Single mutations in a nanobody modeled against a phage regulatory CII family protein

The target was a phage regulatory CII family protein from Chitinibacteraceae: MTTLAMAMYQLVHQFPGGSEALSAAMGKAGVDCGASTLRNKVNPNQATHKLNVIELDTLMAITGDYGVIHALCANHGFVAAAVDRDAPACDLAVLELVTRVWRANGDVGKAVDDTLADGVVQHCEVQKVRSEVYRMQAALNTLLIRLEGMAQ

The starting nanobody, numbered sequentially along its chain, was: QVQLQESGGGLVQAGGSLRLSCAASGRTLGISRMGWYRQAPGKERELVATISREGIAAYADSVRGRFTIARDNAKNTVYLQMNSLNPEDTAVYYCNAVDIGGGPFDKDDYWGQGTQVTVSS

Computed backbone of the complex, before any changes:
């Protein structure tokens, strides 16, 4: 199962309300897809049923699971980074965002230090470093979006 | 680390209404989905409603049309408006948040302590 196929499968099957709740929410959002059809479309062993882009976008909006975006980016040599569009607009908010970047950088450094401490690099330690890198990238992009919002 | 604080539970007569609130604090930037679950005595915890950061809701069949979930992203708070309550809605209601700030495959679930909702006949 590819990373993309796994992300699509998880998008539906890890949702706590199941495919029935997803199907109902999709319908309310104007995208008609029965629960059984939805399960078929994310089944990696099905060659004939596929999610279209609109269905995929709607599922991400309902579930808050963006694994498919990250899988697509990874396949093509890109990295997706989260942004916080709800950041406050005042001058204190900018200083706070800069402080968040510094903390995030420190967290990456600590994770690397912990990973190297015993002379053996373990996969679980690299996963921890990866997690902190994602958080640092989000902090940087949030600061950038805030500054762009201030520009004339 | 995310902390969840629930409020608004209590005793209400059948046909009545309650509004639950849950505020998230701590490392909240990465929270993608919030929701409410409930657990009645002797039963497994079950989904009540979810709401994504984009404001799209999903509901369990048993509460659809009666309960409404809403989310204020600026306050990191989720609300559950419960109308037309019946005794079968009696349960401990738990707030849930899913944090994906560490990337797409590093999901963390956070849970509140629970708030009791009791519906008398």

All complexes were modeled, and all binding outcomes were predicted from those models rather than measured.

The first candidate, P104E, replaced a CDR3 proline that rested against target H70 and Y134. It scored below the starting design, which remained the baseline. The glutamate formed a salt bridge with target R130 but left both aromatic residues, suggesting that a flexible charge pair was a poor exchange for the compact, rigid proline ring.

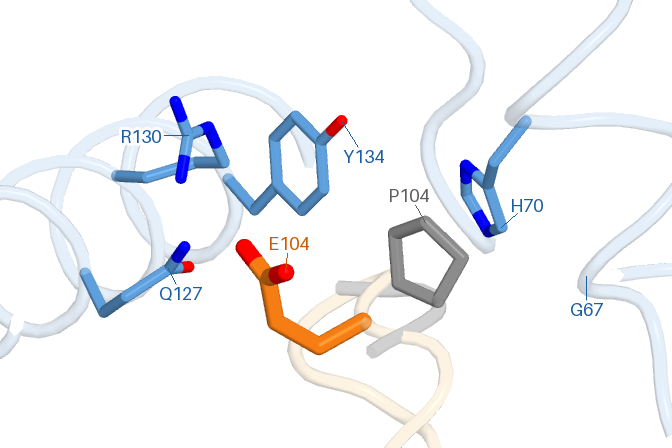
P104E is shown with target H70, R130 and Y134, with the old side chain gray, the new one orange and target residues blue. Throughout, dashed lines are the polar contacts of just the one model drawn; some don't hold up in repeat predictions, and the text doesn't count them.

R33S shortened a CDR1 arginine that lay against target F15 and P16 and hydrogen-bonded to the backbone of T63. The calculation disfavored it. Serine only grazed target T63, and was probably too short to provide either the arginine's packing surface or its hydrogen bond.

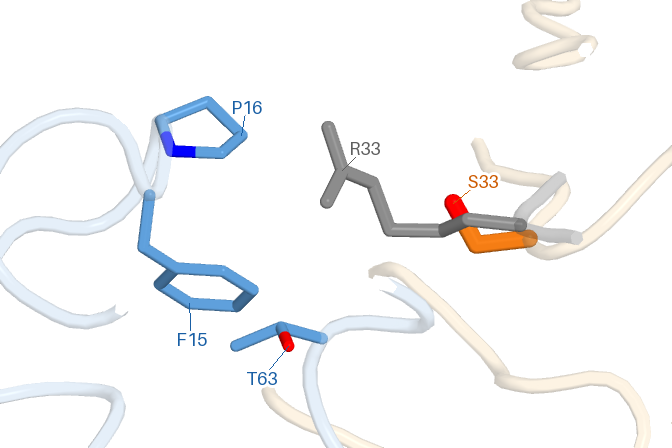
R33S is shown with target F15, P16 and T63.

In CDR2, I56S replaced an isoleucine in contact with target A61 and I62. Predicted affinity fell sharply. The nanobody could not be placed reliably on the target, so no new contacts could be assigned. Loss of hydrophobic cover over these two helical residues was a plausible cause.

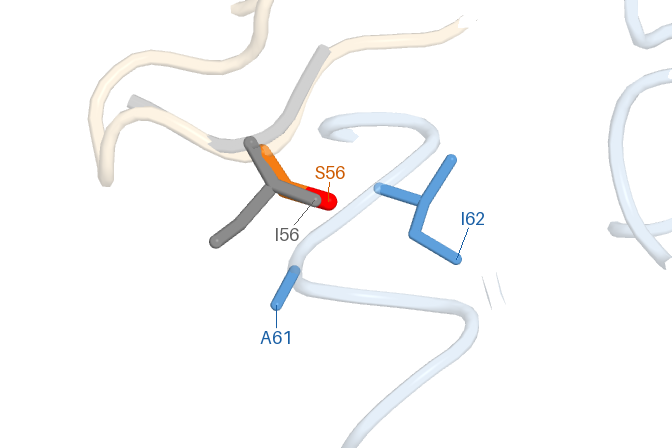
I56S, laid onto the baseline pose, is shown with target A61 and I62.

T50I put a larger, nonpolar side chain in place of a CDR2 threonine that touched target F15. This candidate scored below the baseline. The isoleucine reached both F15 and P16 of the target, but binder framework residue L47 lost its own contact with P16. The added bulk may have disturbed an already close fit.

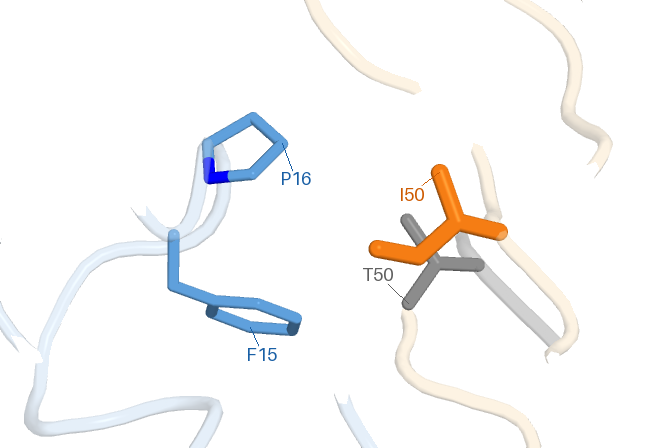
T50I is shown beside target F15 and P16.

Binder A58, also in CDR2, met the same target F15, and A58W exchanged its methyl group for a bulky aromatic side chain. The mutation was strongly disfavored. Tryptophan contacted target A21 instead of F15, the hydrogen bond from binder R33 moved from the backbone of target T63 to that of I62, and binder L29 picked up target A138. These shifts suggested that the ring could not fit beside F15 without displacing the nanobody.

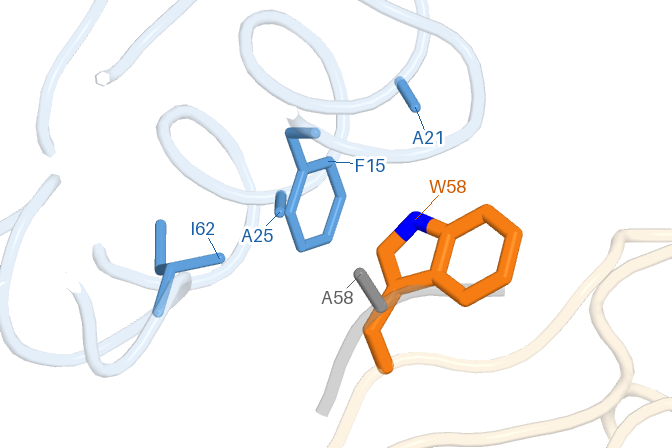
A58W is shown with target F15, A21, A25 and I62.

T50H placed a histidine at the CDR2 position where threonine touched target F15. It scored far below the baseline, and the modeled binding arrangement was too uncertain to describe. Together with T50I, this pointed to limited room beside F15, with a polar ring tolerated even less than an aliphatic branch.

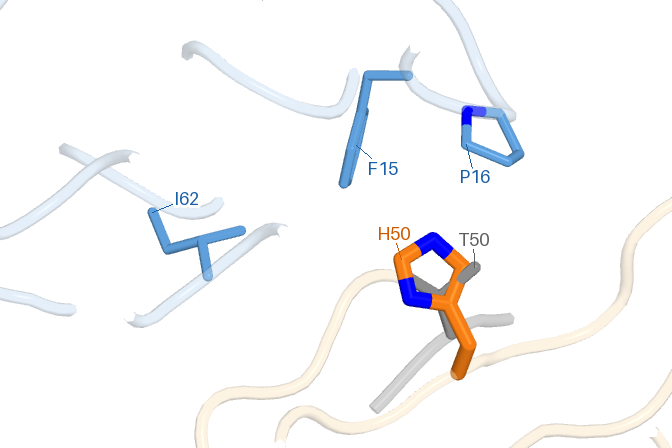
T50H is shown with target F15, P16 and I62.

E54R reversed the charge of a CDR2 glutamate that leaned on target A61 and hydrogen-bonded to Y66. Predicted affinity rose, and the mutation entered the baseline. Arginine kept the A61 contact without the hydrogen bond, while binder P104 lost its contact with target Y134, so the contacts alone did not explain the gain. A positive charge may have been better suited to nearby target D57, although no salt bridge appeared in this model.

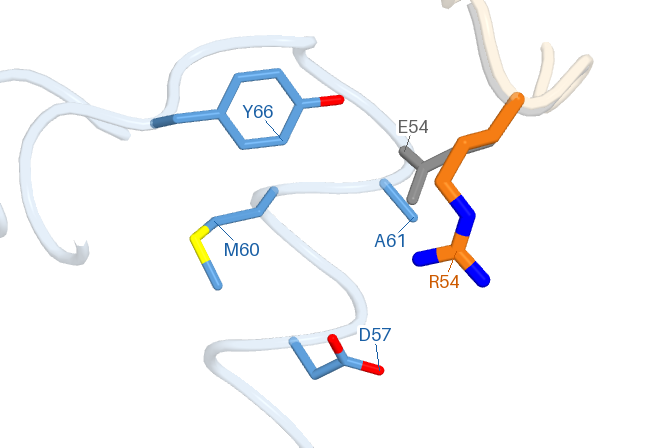
E54R is shown with target D57, M60, A61 and Y66.

On the E54R baseline, L29F enlarged a CDR1 leucine that touched target D84. The calculation disfavored the change. Phenylalanine lay against target R135 and A138 instead, and binder R27 no longer packed against R135. Binder P104 and F105 gained contacts with target Y134 and Q127, respectively, and binder D108 paired with target R135. These additions apparently did not offset the rearrangement of CDR1.

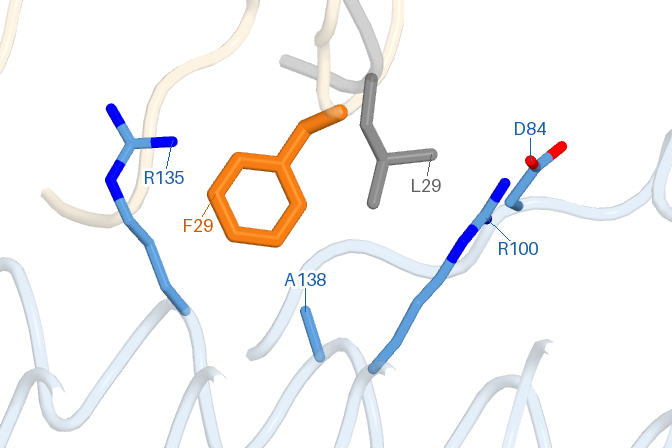
L29F is shown with target D84, R100, R135 and A138.

I100F introduced an aromatic ring at a CDR3 position where isoleucine contacted target Y66. The candidate scored above the baseline, which became E54R/I100F. Phenylalanine lay across target loop residues G64 and D65, the backbones of binder G101 and G102 formed hydrogen bonds to target H70, and binder P104 reached target T3. Binder G102 and D106 gave up their bonds to target S131, and binder S32 stopped packing against G64. The flat ring may have suited the exposed backbone around G64 while seating CDR3 more favorably against H70.

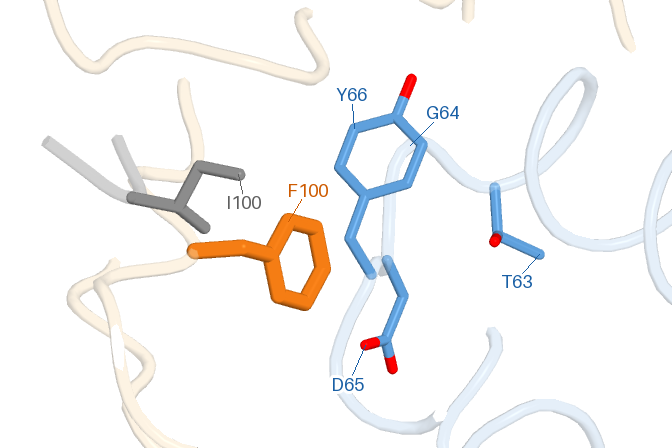
I100F is shown with target T63, G64, D65 and Y66.

P104S replaced the CDR3 proline, which now touched target T3, H70 and A71. Predicted affinity fell. Serine contacted target G67 and hydrogen-bonded to the backbone of A71, but no longer met T3 or H70. As with P104E, a new polar interaction seemed insufficient to replace the proline's packing and its restraint on the loop.

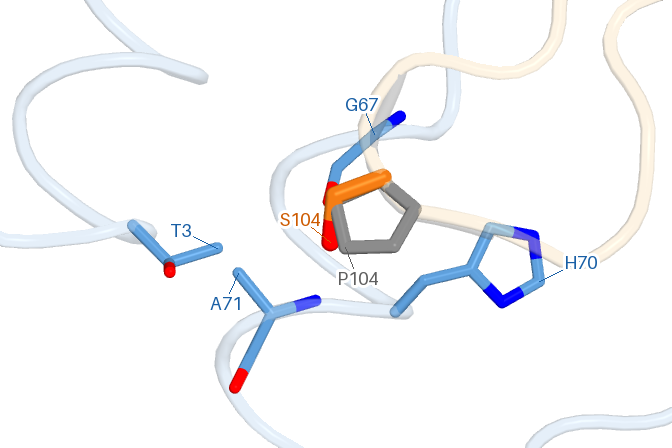
P104S is shown with target T3, G67, H70 and A71.

R53S removed a CDR2 arginine that formed a salt bridge with target D86. The candidate scored level with the baseline and was not carried forward. Serine made only a glancing contact with target Y66. The salt bridge therefore probably contributed little, as is common when charged groups can interact with water instead.

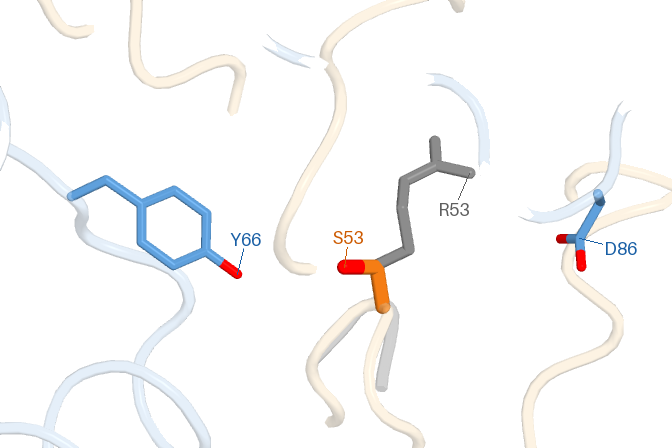
R53S is shown with target Y66 and D86.

G102V added a branched side chain to a CDR3 glycine whose backbone hydrogen-bonded to target H70. It was disfavored by the calculation. Valine contacted target R130 and Y134, and binder R54 paired with target D57, but the bond from position 102 to H70 disappeared. Binder T50, P104 and D106 also lost their packing against target F15, A71 and Q127, respectively. Glycine likely allowed a loop conformation that valine could not easily adopt.

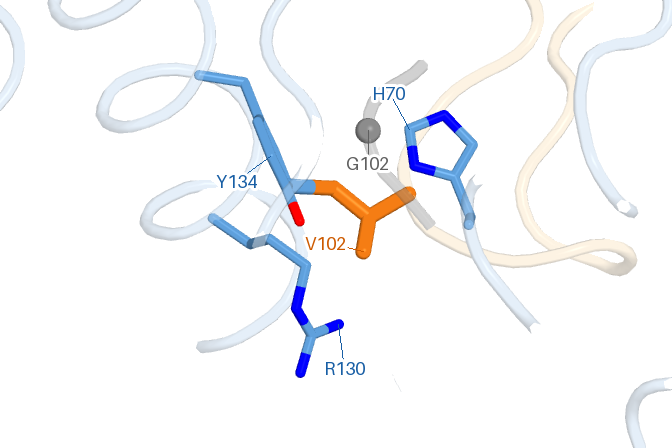
G102V is shown with target H70, R130 and Y134.

In CDR1, S32E lengthened and charged a serine that hydrogen-bonded to the backbone of target G64. Predicted affinity was essentially unchanged, and the baseline kept its serine. Glutamate rested against G64 without the hydrogen bond, implying either that the bond was worth little or that the new packing made up for it.

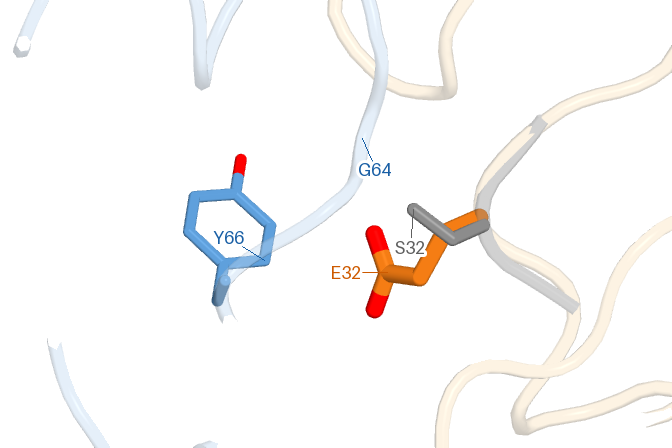
S32E is shown with target G64 and Y66.

S52N modestly enlarged a CDR2 serine that hydrogen-bonded to the backbone of target A61. The candidate scored far below the baseline. Asparagine still bonded to that backbone, but binder T50 lost contact with target F15. So small a change in contacts did not fully account for the drop, though the longer side chain may have held CDR2 away from the target.

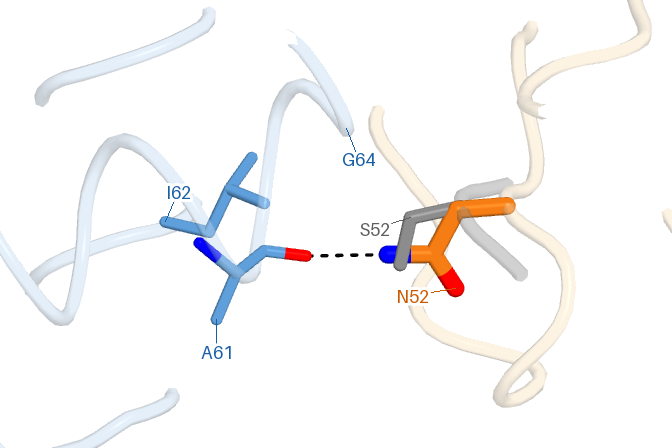
S52N is shown with target A61, I62 and G64.

R33K preserved the positive charge of the CDR1 arginine, which in this baseline touched target F15 and bonded to the backbone of T63. Predicted affinity fell steeply. Lysine touched T63 without a hydrogen bond, and neither it nor binder T50 contacted F15. Charge alone thus appeared insufficient, and the flat, hydrogen-bonding guanidinium group was probably what mattered.

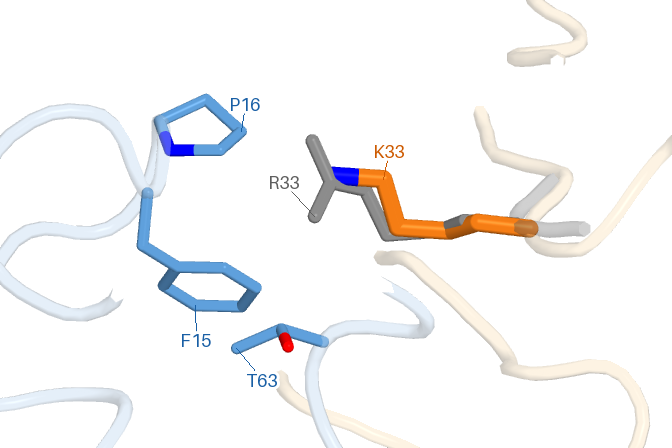
R33K is shown with target F15, P16 and T63.

R33N substituted a short, neutral amide for the same arginine spanning target F15 and T63. The calculation strongly disfavored it. Asparagine bonded to the backbones of target I62 and T63, yet F15 lost contact with binder positions 33 and 50. Binder R54 paired with target D57, and CDR3 traded its hydrogen bonds to target H70 for bonds to S131. Serine, lysine and asparagine had all failed to engage F15, suggesting that arginine was preferred because it could pack there and bond to the backbone at once.

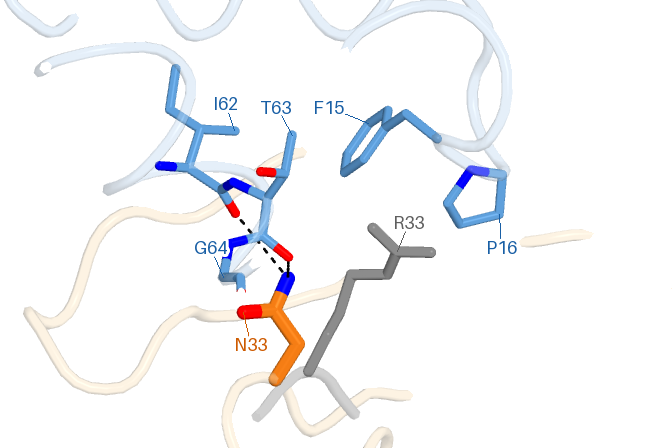
R33N is shown with target F15, P16, I62, T63 and G64.

R27Q neutralized a CDR1 arginine that formed salt bridges with target D107 and E132 while lying near the positively charged target R135. It was neither favored nor disfavored, and was not retained. Glutamine hydrogen-bonded to target D107. That bond and the relief of repulsion from R135 may have balanced the lost salt bridges.

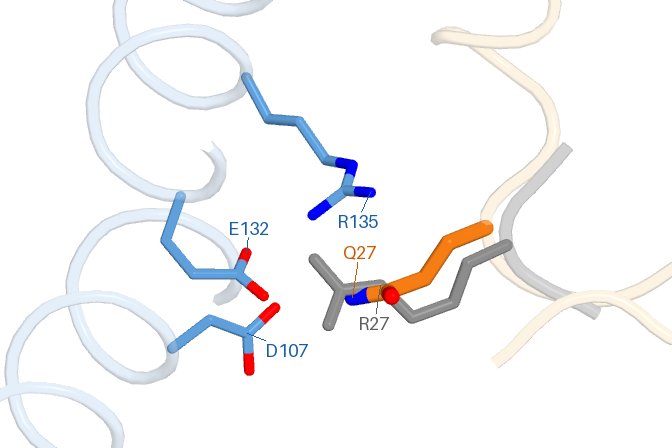
R27Q is shown with target D107, E132 and R135.

The best design overall was E54R/I100F, which scored far above the starting nanobody and had a confidently predicted interface. Its sequence was: QVQLQESGGGLVQAGGSLRLSCAASGRTLGISRMGWYRQAPGKERELVATISRRGIAAYADSVRGRFTIARDNAKNTVYLQMNSLNPEDTAVYYCNAVDFGGGPFDKDDYWGQGTQVTVSS

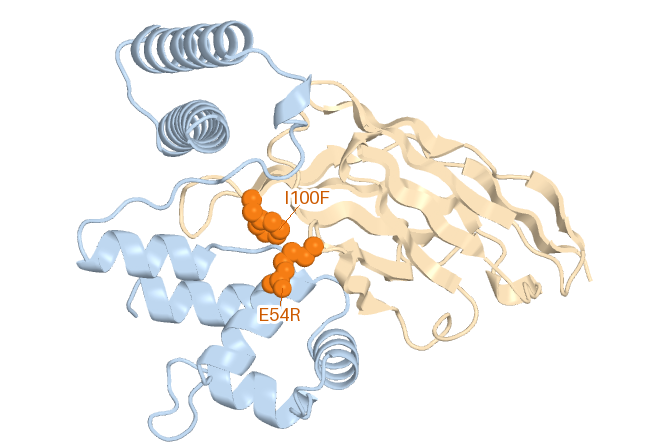
The final complex is shown with the target pale blue, the binder pale orange and the side chains of binder R54 and F100 as orange spheres.

Taken together, the predictions favored a binder that fitted closely around target F15 and P16 and the stretch from A61 to D65. On the binder, this meant arginine at 33, hydrophobic isoleucine at 56, and the small residues T50, S52 and A58, with framework Y37 and L47 meeting target P16 in contacts that were not tested by mutation. Arginine was preferred to glutamate at binder position 54, near target D57. In CDR3, the calculation favored phenylalanine at 100 over target G64 and D65, with glycine at 102 and proline at 104 holding the loop against target H70. Binder positions 27, 32 and 53 each tolerated the one substitution tried, despite their modeled salt bridges or hydrogen bond. The changes to avoid, according to the predictions, were added bulk at binder positions 29, 50, 52, 58 and 102, polar replacements for I56 or P104, and replacement of R33, even by lysine.